User: The target is a CMP/dCMP-type deaminase domain-containing protein from Paenibacillus: MSRHKKFIAFCLKKARKNRIDNYRLAATIIKGGRVIAVGVNSNKAGCLIDPLYENKGVHAELDALCKLSEKQIKGSIMYVAGWSKANNMITSKPCPKCQEYMKKFDLKAVYYSMPNGEYEELTI

The starting nanobody, numbered sequentially along its chain, is: QVQLVESGGGLVQAGDSLRLSCAASGRHFSMFAMGWFRQALGKEREFVAVIEQTGKTTYYTDSVKGRFTISRDNAKNTVYLQMNSLKPEDTAVYYCARQRDPLDTNLSEPSSYAYWGQGTQVTVSS

Co-folded model of the target and the binder:
């Protein structure tokens, strides 16, 4: 069984538990075969906790990354997965701004879920 | 809450060097880009340099390229500006600033920064 498919399934479970009244995304960060961070999208700044952060909604990817140091992120793998408000699996490709942000860190790879429960690798 | 405190300014002669430091308080310093801006008497605040989150990527305004070096130490929550070959035209109050939105890529505009220090005066005499 693919390790990628196993981690996508884990990420889907985390996303489904998200209580936001909208689409529900999760990002999980793996290093050495272990989950080292989980982030979810929210209408709040998440772990940033910054009253001047003008975008009060935070993306799951950023929420996961902000829990780690740059040394922890280096060489890690991120998985992103999500559900529509109607509880259907969606294409969970990180947005262009999150892609540019992720390029600043030395992630080994990024994978995102597809509606059929499969996944694709993000080219960054 | 984030507070930024600049230090290292002073009066020097043309050709001298100065190193500015900016100590940041608060959480998640390494998730944000940091910038240096300056404001000369009677002028608007202008971009000097920016350093991205990990320190790998820097940008400078043309007039300081090759003379100024921005760096950061994420373990110490500190950003630096090494200013070499100073000219009278570099005379200004220098401000440290922290990025407002970590996803914002337009880092040369003052409006992209949420937190500012009080500034440190640099005066370069001929």
């Amino acid at each position: 069984m693919s390790r990628h498919k196993k981690f996508i399934a884990f990420c889907l479970k985390k996303a489904r538990k998200n209580r936001i009244d909208n689409y529900r995304l999760a990002a999980t960060i793996i290093k050495g075969g272990r989950v080292i961070a989980v982030g979810v999208n929210s209408n709040k700044a998440g772990c940033l906790i910054d009253p001047l952060y003008e975008n009060k909604g935070v993306h799951a990817e950023l929420d996961a990354l902000c829990k780690l140091s740059e040394k922890q992120i280096k060489g890690s793998i991120m998985y992103v997965a999500g559900w529509s408000k109607a509880n259907n699996m969606i294409t969970s490709k990180p947005c262009p701004k999150c892609q540019e942000y992720m390029k600043k860190f030395d992630l080994k790879a990024v994978y995102y879920s597809m509606p059929n429960g499969e996944y694709e690798e993000l080219t960054i | 809450q984030v507070q930024l405190v600049e230090s290292g300014g002073g009066l020097v002669q043309a050709g001298d060097s100065l190193r500015l430091s900016c100590a940041a308080s608060g959480r998640h310093f390494s998730m944000f880009a940091m910038g240096w801006f300056r404001q000369a008497l009677g002028k608007e605040r202008e971009f000097v340099a920016v350093i991205e989150q990990t320190g790998k990527t820097t940008y400078y305004t043309d007039s300081v390229k090759g003379r100024f070096t921005i760096s950061r130490d994420n373990a110490k929550n500190t950003v630096y500006l090494q200013m070499n070959s100073l000219k009278p035209e570099d005379t200004a109050v220098y401000y440290c600033a922290r990025q407002r939105d970590p996803l914002d890529t337009n880092l040369s505009e003052p409006s992209s920064y949420a937190y500012w220090g009080q500034g440190t005066q640099v005066t370069v005499s001929s």

Expert: All structures and outcomes here are computed, not measured.

User: Binder Ser30, in CDR1, has no steady target contact. Is it correct that Ser30Phe outperforms the starting design?

Expert: Correct; it is predicted to bind better and becomes the baseline. Phe30 rests against target Glu70, Ile73 and Phe105, and binder His28 gains contact with target Cys66. The ring probably covers a largely hydrophobic patch that serine cannot reach.

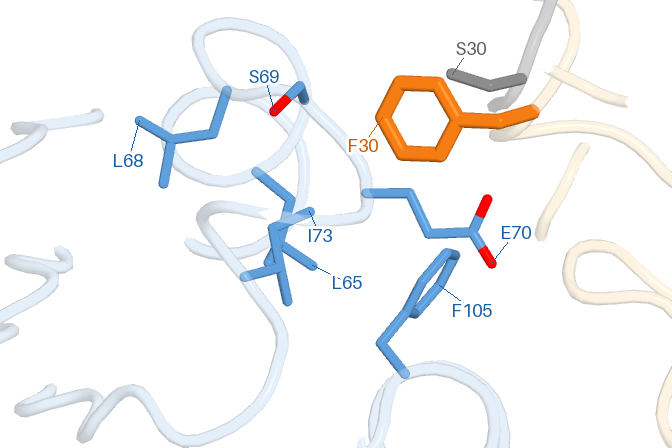
Ser30Phe, with the old side chain gray, the new one orange and target residues, including Glu70, Ile73 and Phe105, blue. In every panel, a dashed line is a polar contact in that particular model; the text follows the consensus of the predictions, so the two can differ.

User: Binder His28, in CDR1, hydrogen-bonds to the target's Cys47 and Cys66 backbones and touches Leu48 and Cys66. Thr105, in CDR3, makes no lasting contact. Is His28Asn/Thr105Asp enhancing, neutral or detrimental?

Expert: Neutral in the predictions, so the baseline stays. Asn28 keeps only the Cys66 interactions, and Asp105 finds no partner. A smaller polar residue seems adequate at 28.

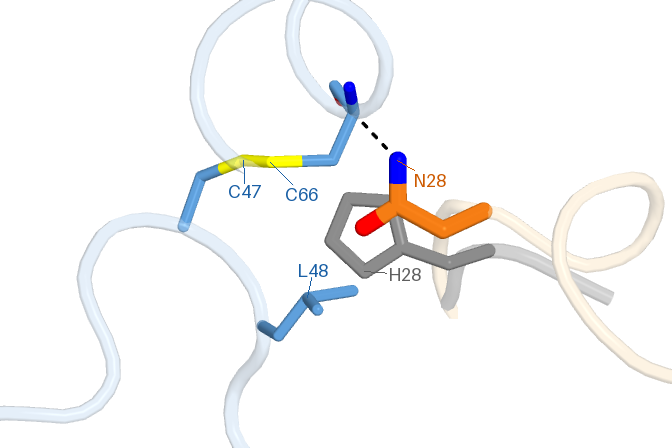
His28Asn beside target Cys47, Leu48 and Cys66.

User: Binder Phe30 covers target Glu70, Ile73 and Phe105, while CDR3's Tyr115 hydrogen-bonds to target Asp50 and touches Leu52. With Phe30Gln/Tyr115Phe, would binding remain the same?

Expert: No, predicted binding drops sharply. Gln30 only grazes target Cys66 and Leu68, and Phe115 keeps Leu52 but loses the hydrogen bond. Binder Gln53 and Asn74 also lose target Phe105 and Glu70, respectively. Removing either the ring at 30 or the hydroxyl at 115 could be responsible.

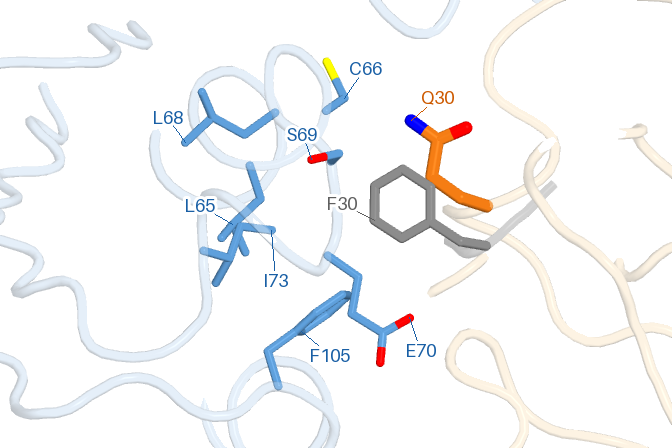
Phe30Gln near target Cys66, Leu68, Ile73 and Phe105.

User: Binder Lys56, in CDR2, forms a salt bridge with target Asp106. Does Lys56Arg outperform the baseline?

Expert: No, modelled performance is on par, and lysine stays. Arginine preserves the bridge and adds a hydrogen bond to the target's Lys104 backbone. Their shared positive charge may be what counts.

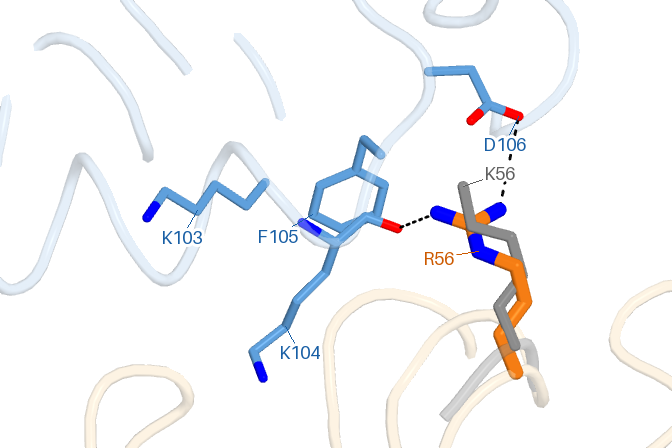
Lys56Arg beside target Lys104 and Asp106.

User: Binder Lys56 pairs with target Asp106, and CDR3's Leu103 nestles among target Leu62, Lys97, Cys98 and Tyr101. How would you classify Lys56Tyr/Leu103Ile?

Expert: Detrimental to predicted affinity. Tyr56 has no stable contact, and Ile103 loses Cys98 while keeping the rest. The missing salt bridge, the altered branching or both may explain it.

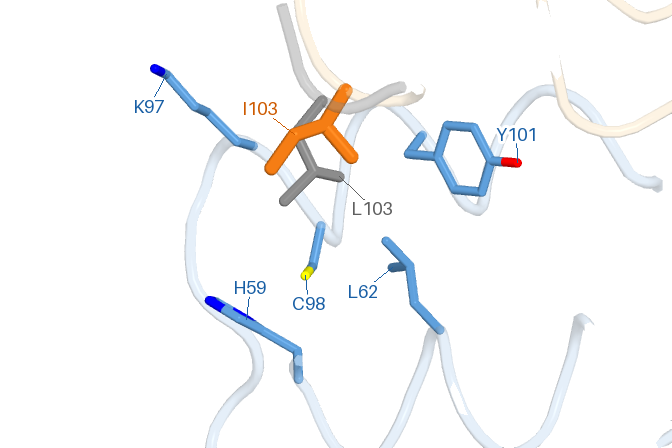
Leu103Ile among target Leu62, Lys97, Cys98 and Tyr101.

User: Binder His28 engages target Cys47, Leu48 and Cys66, and CDR3's Asp101 forms a salt bridge with the target's Lys56. Would His28Asn/Asp101Ser leave binding unchanged?

Expert: No, computed binding is far weaker. Asn28 keeps the Cys47 bond and Leu48 contact, Ser101 touches target Tyr53, and binder Met31 loses Leu48. Since Asn28 is tolerated in an earlier design, suspicion falls on Ser101 and the lost bridge, though neither mutation is isolated.

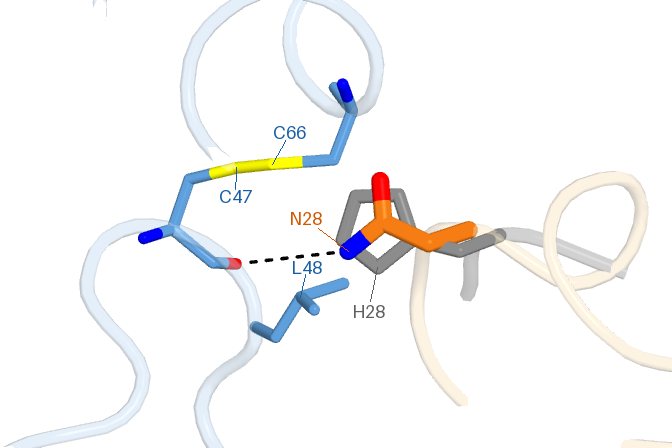
His28Asn with target Cys47, Leu48 and Cys66.

User: Binder Thr54, in CDR2, touches target Glu70 and Phe105 and hydrogen-bonds to the Lys104 backbone. Is it correct that Thr54Ile outperforms the baseline?

Expert: Correct; predicted binding improves, and Ile54 is carried forward. It gives up that bond but lies against all three residues. Binder Lys56 gains hydrogen bonds to the target's Lys103 and Phe105 backbones, and binder Glu52 replaces Gln53 against Lys104. A larger nonpolar side chain probably suits the phenyl ring and the neighboring charged residues' carbon stems.

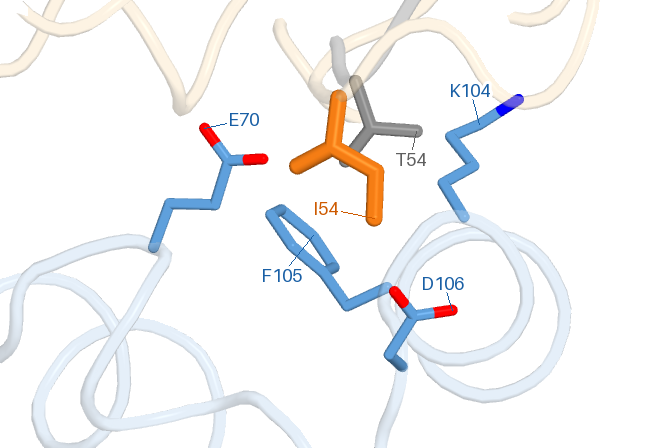
Thr54Ile beside target Glu70, Lys104 and Phe105.

User: In this baseline, binder Asp101 merely brushes target Tyr53. Is Asp101Trp enhancing, neutral or detrimental?

Expert: Neutral as modelled, so aspartate stays. Trp101 spreads across target Ala45, Leu48, Tyr53 and Lys56, but binder Pro102 loses Tyr53 and binder Ala114 loses target Leu52. Gains and losses may cancel.

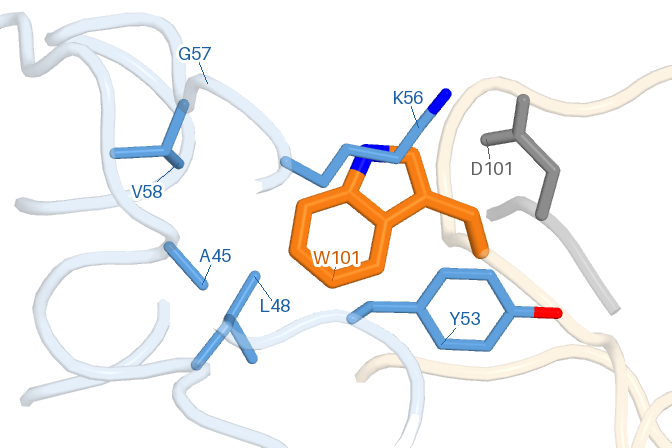
Asp101Trp near target Ala45, Leu48, Tyr53 and Lys56.

User: Binder His28 bonds to the target's Cys47 backbone and touches Leu48 and Cys66. Binder Phe30 meets target Ser69, Glu70, Ile73 and Phe105. Would binding stay the same with His28Phe/Phe30Ile?

Expert: No, it is expected to fall steeply. The nanobody cannot be placed reliably, so contacts offer no explanation.

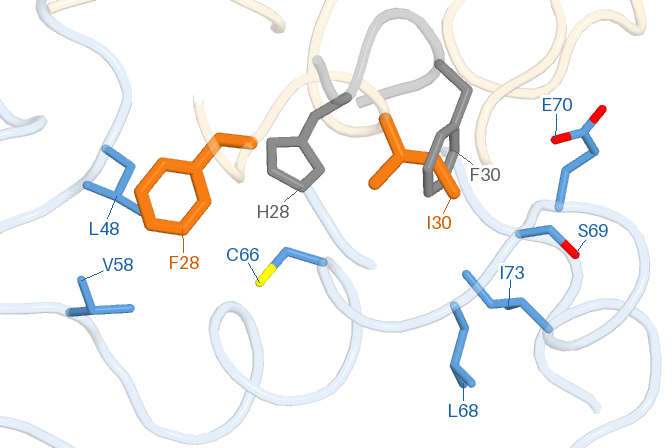
His28Phe/Phe30Ile with target Leu48, Cys66, Glu70 and Ile73.

User: Does His28Phe alone, replacing that histidine beside target Cys47, Leu48 and Cys66, outperform the baseline?

Expert: No, it is predicted to underperform badly, again without a trustworthy pose. This mutation could therefore account for the previous drop, leaving Ile30's effect unknown. Phenylalanine is bulkier than histidine or asparagine and lacks their hydrogen-bonding groups, which may make it a poor neighbor for exposed backbone.

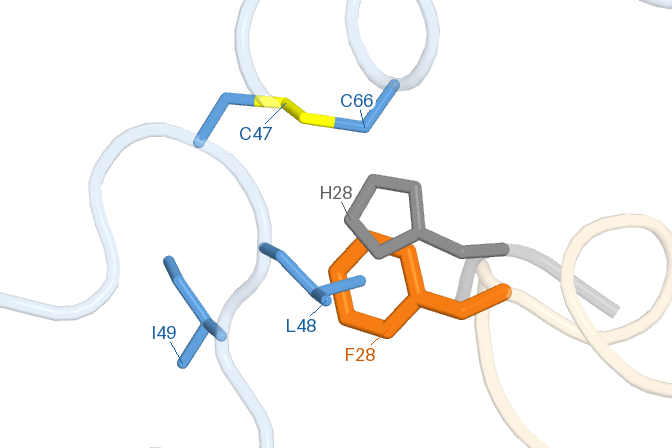
His28Phe laid onto the earlier design's pose, near target Cys47, Leu48 and Cys66.

User: Binder Ile54 contacts target Glu70, Lys104 and Phe105. How would you classify Ile54Leu?

Expert: Neutral for computed affinity, and isoleucine stays. Leu54 keeps Glu70 and Phe105 but loses Lys104, and binder Lys56 loses its bond to target Lys103. Hydrophobic bulk seems to matter more here than exact branching.

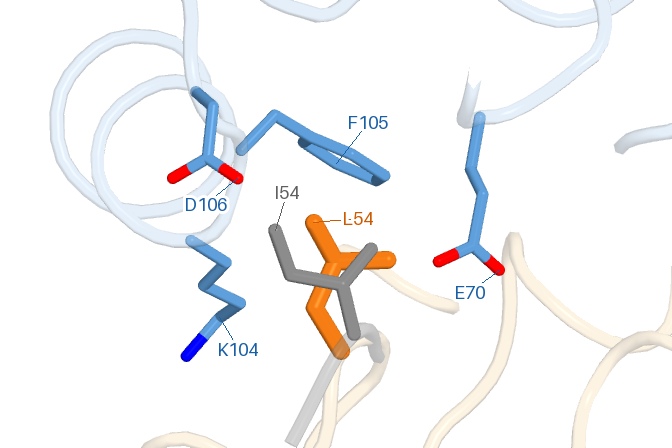
Ile54Leu beside target Glu70, Lys104 and Phe105.

User: Binder Phe32, in CDR1, leans on target Leu48. If Phe32Lys were the only difference, would binding remain the same?

Expert: No, predicted binding decreases greatly. Lys32 still touches Leu48, bonds to its backbone and forms a salt bridge with target Asp50, while some CDR2 contacts disappear. The contacts do not readily explain so large a drop. Stripping water from lysine may cost more than its new bonds repay, or the ring may support the loop.

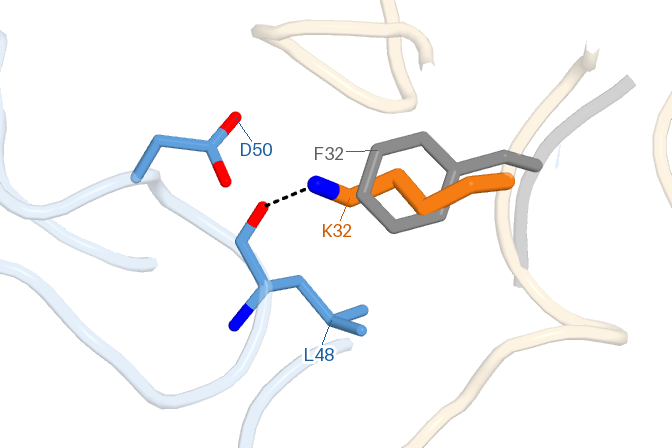
Phe32Lys beside target Leu48 and Asp50.

User: Binder His28 still engages target Cys47, Leu48 and Cys66, and CDR3's Pro102 sits against target Tyr53, Leu62 and Tyr101. Is it correct that His28Asn/Pro102Val outperforms the baseline?

Expert: Correct; modelled binding is stronger, and both mutations are kept. Asn28 retains Cys47 and Leu48. Val102 keeps Leu62 and Tyr101, and its backbone hydrogen-bonds to Tyr53. Binder Arg27 and Met31 gain target Ile49 and Leu48, respectively. Replacing proline frees a backbone NH and may let the loop settle, but no design tests Pro102Val alone.

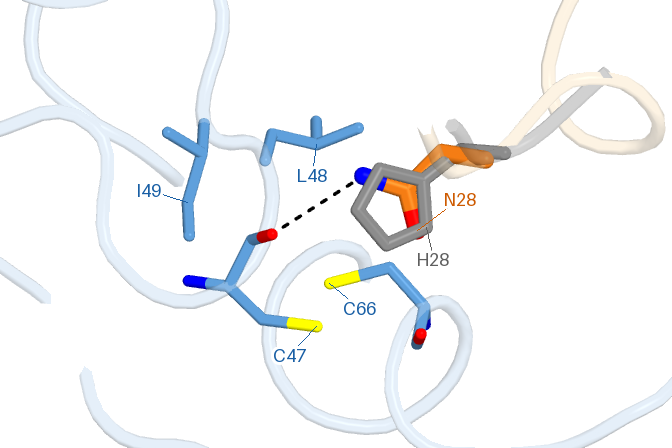
His28Asn near target Cys47, Leu48, Ile49 and Cys66.

User: Binder Gln53, in CDR2, touches target Tyr101 and Phe105. Is Gln53Pro enhancing, neutral or detrimental?

Expert: Neutral by prediction, so glutamine stays. Pro53 keeps Tyr101 and trades Phe105 for target Lys104. Binder Arg100 gains a backbone bond to target Asp50, while binder Arg27, Phe30 and Ile54 shed contacts. The interface seems to rearrange without net benefit.

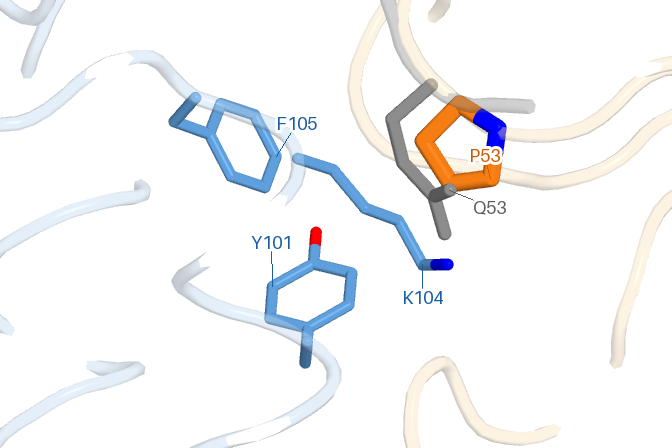
Gln53Pro beside target Tyr101, Lys104 and Phe105.

User: Binder Ala33, in CDR1, has no persistent target contact. Would Ala33Thr leave binding unchanged?

Expert: No, expected binding decreases. Thr33 has no steady partner either, and binder Lys56 loses its bonds to the target's Lys103 and Phe105 backbones. The effect is presumably indirect, with the branched side chain nudging nearby loops.

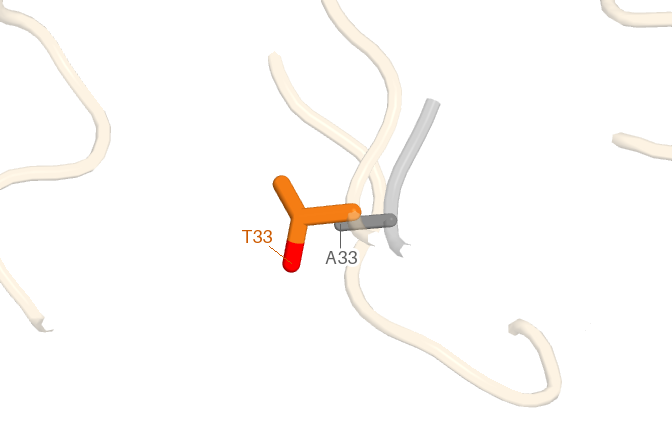
Ala33Thr, with no target residue close enough to draw.

User: Which design is best overall?

Expert: The one carrying His28Asn/Ser30Phe/Thr54Ile/Pro102Val, which has a confidently modelled interface and is predicted to bind far better than the start: QVQLVESGGGLVQAGDSLRLSCAASGRNFFMFAMGWFRQALGKEREFVAVIEQIGKTTYYTDSVKGRFTISRDNAKNTVYLQMNSLKPEDTAVYYCARQRDVLDTNLSEPSSYAYWGQGTQVTVSS

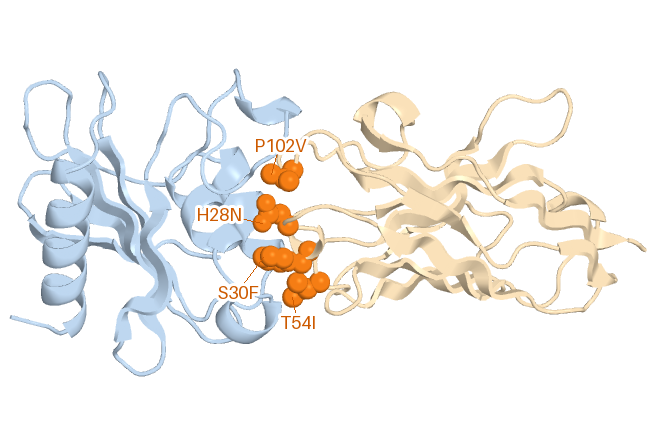
The final complex, target pale blue and binder pale orange, with side chains that differ from the start as orange spheres.

User: What does this target want from a binder?

Expert: The predictions favor hydrophobic coverage around target Phe105, with phenylalanine at binder position 30 and isoleucine or leucine at 54. They favor histidine or asparagine at 28, against the target's backbone, and lysine or arginine at 56, facing target Asp106. Val102, together with Asn28, is also preferred.

Binder Met31, Val102 and Leu103 supply nonpolar contact around target Tyr101. Polar links come from binder Glu52 to target Lys104, and from binder Arg98 and Tyr115 to target Asp50.

The predictions disfavor phenylalanine at 28, lysine at 32 and threonine at 33, as well as the pairs Phe30Gln/Tyr115Phe, Lys56Tyr/Leu103Ile and His28Asn/Asp101Ser. As Trp101 and Lys32 show, extra contacts alone need not improve predicted binding.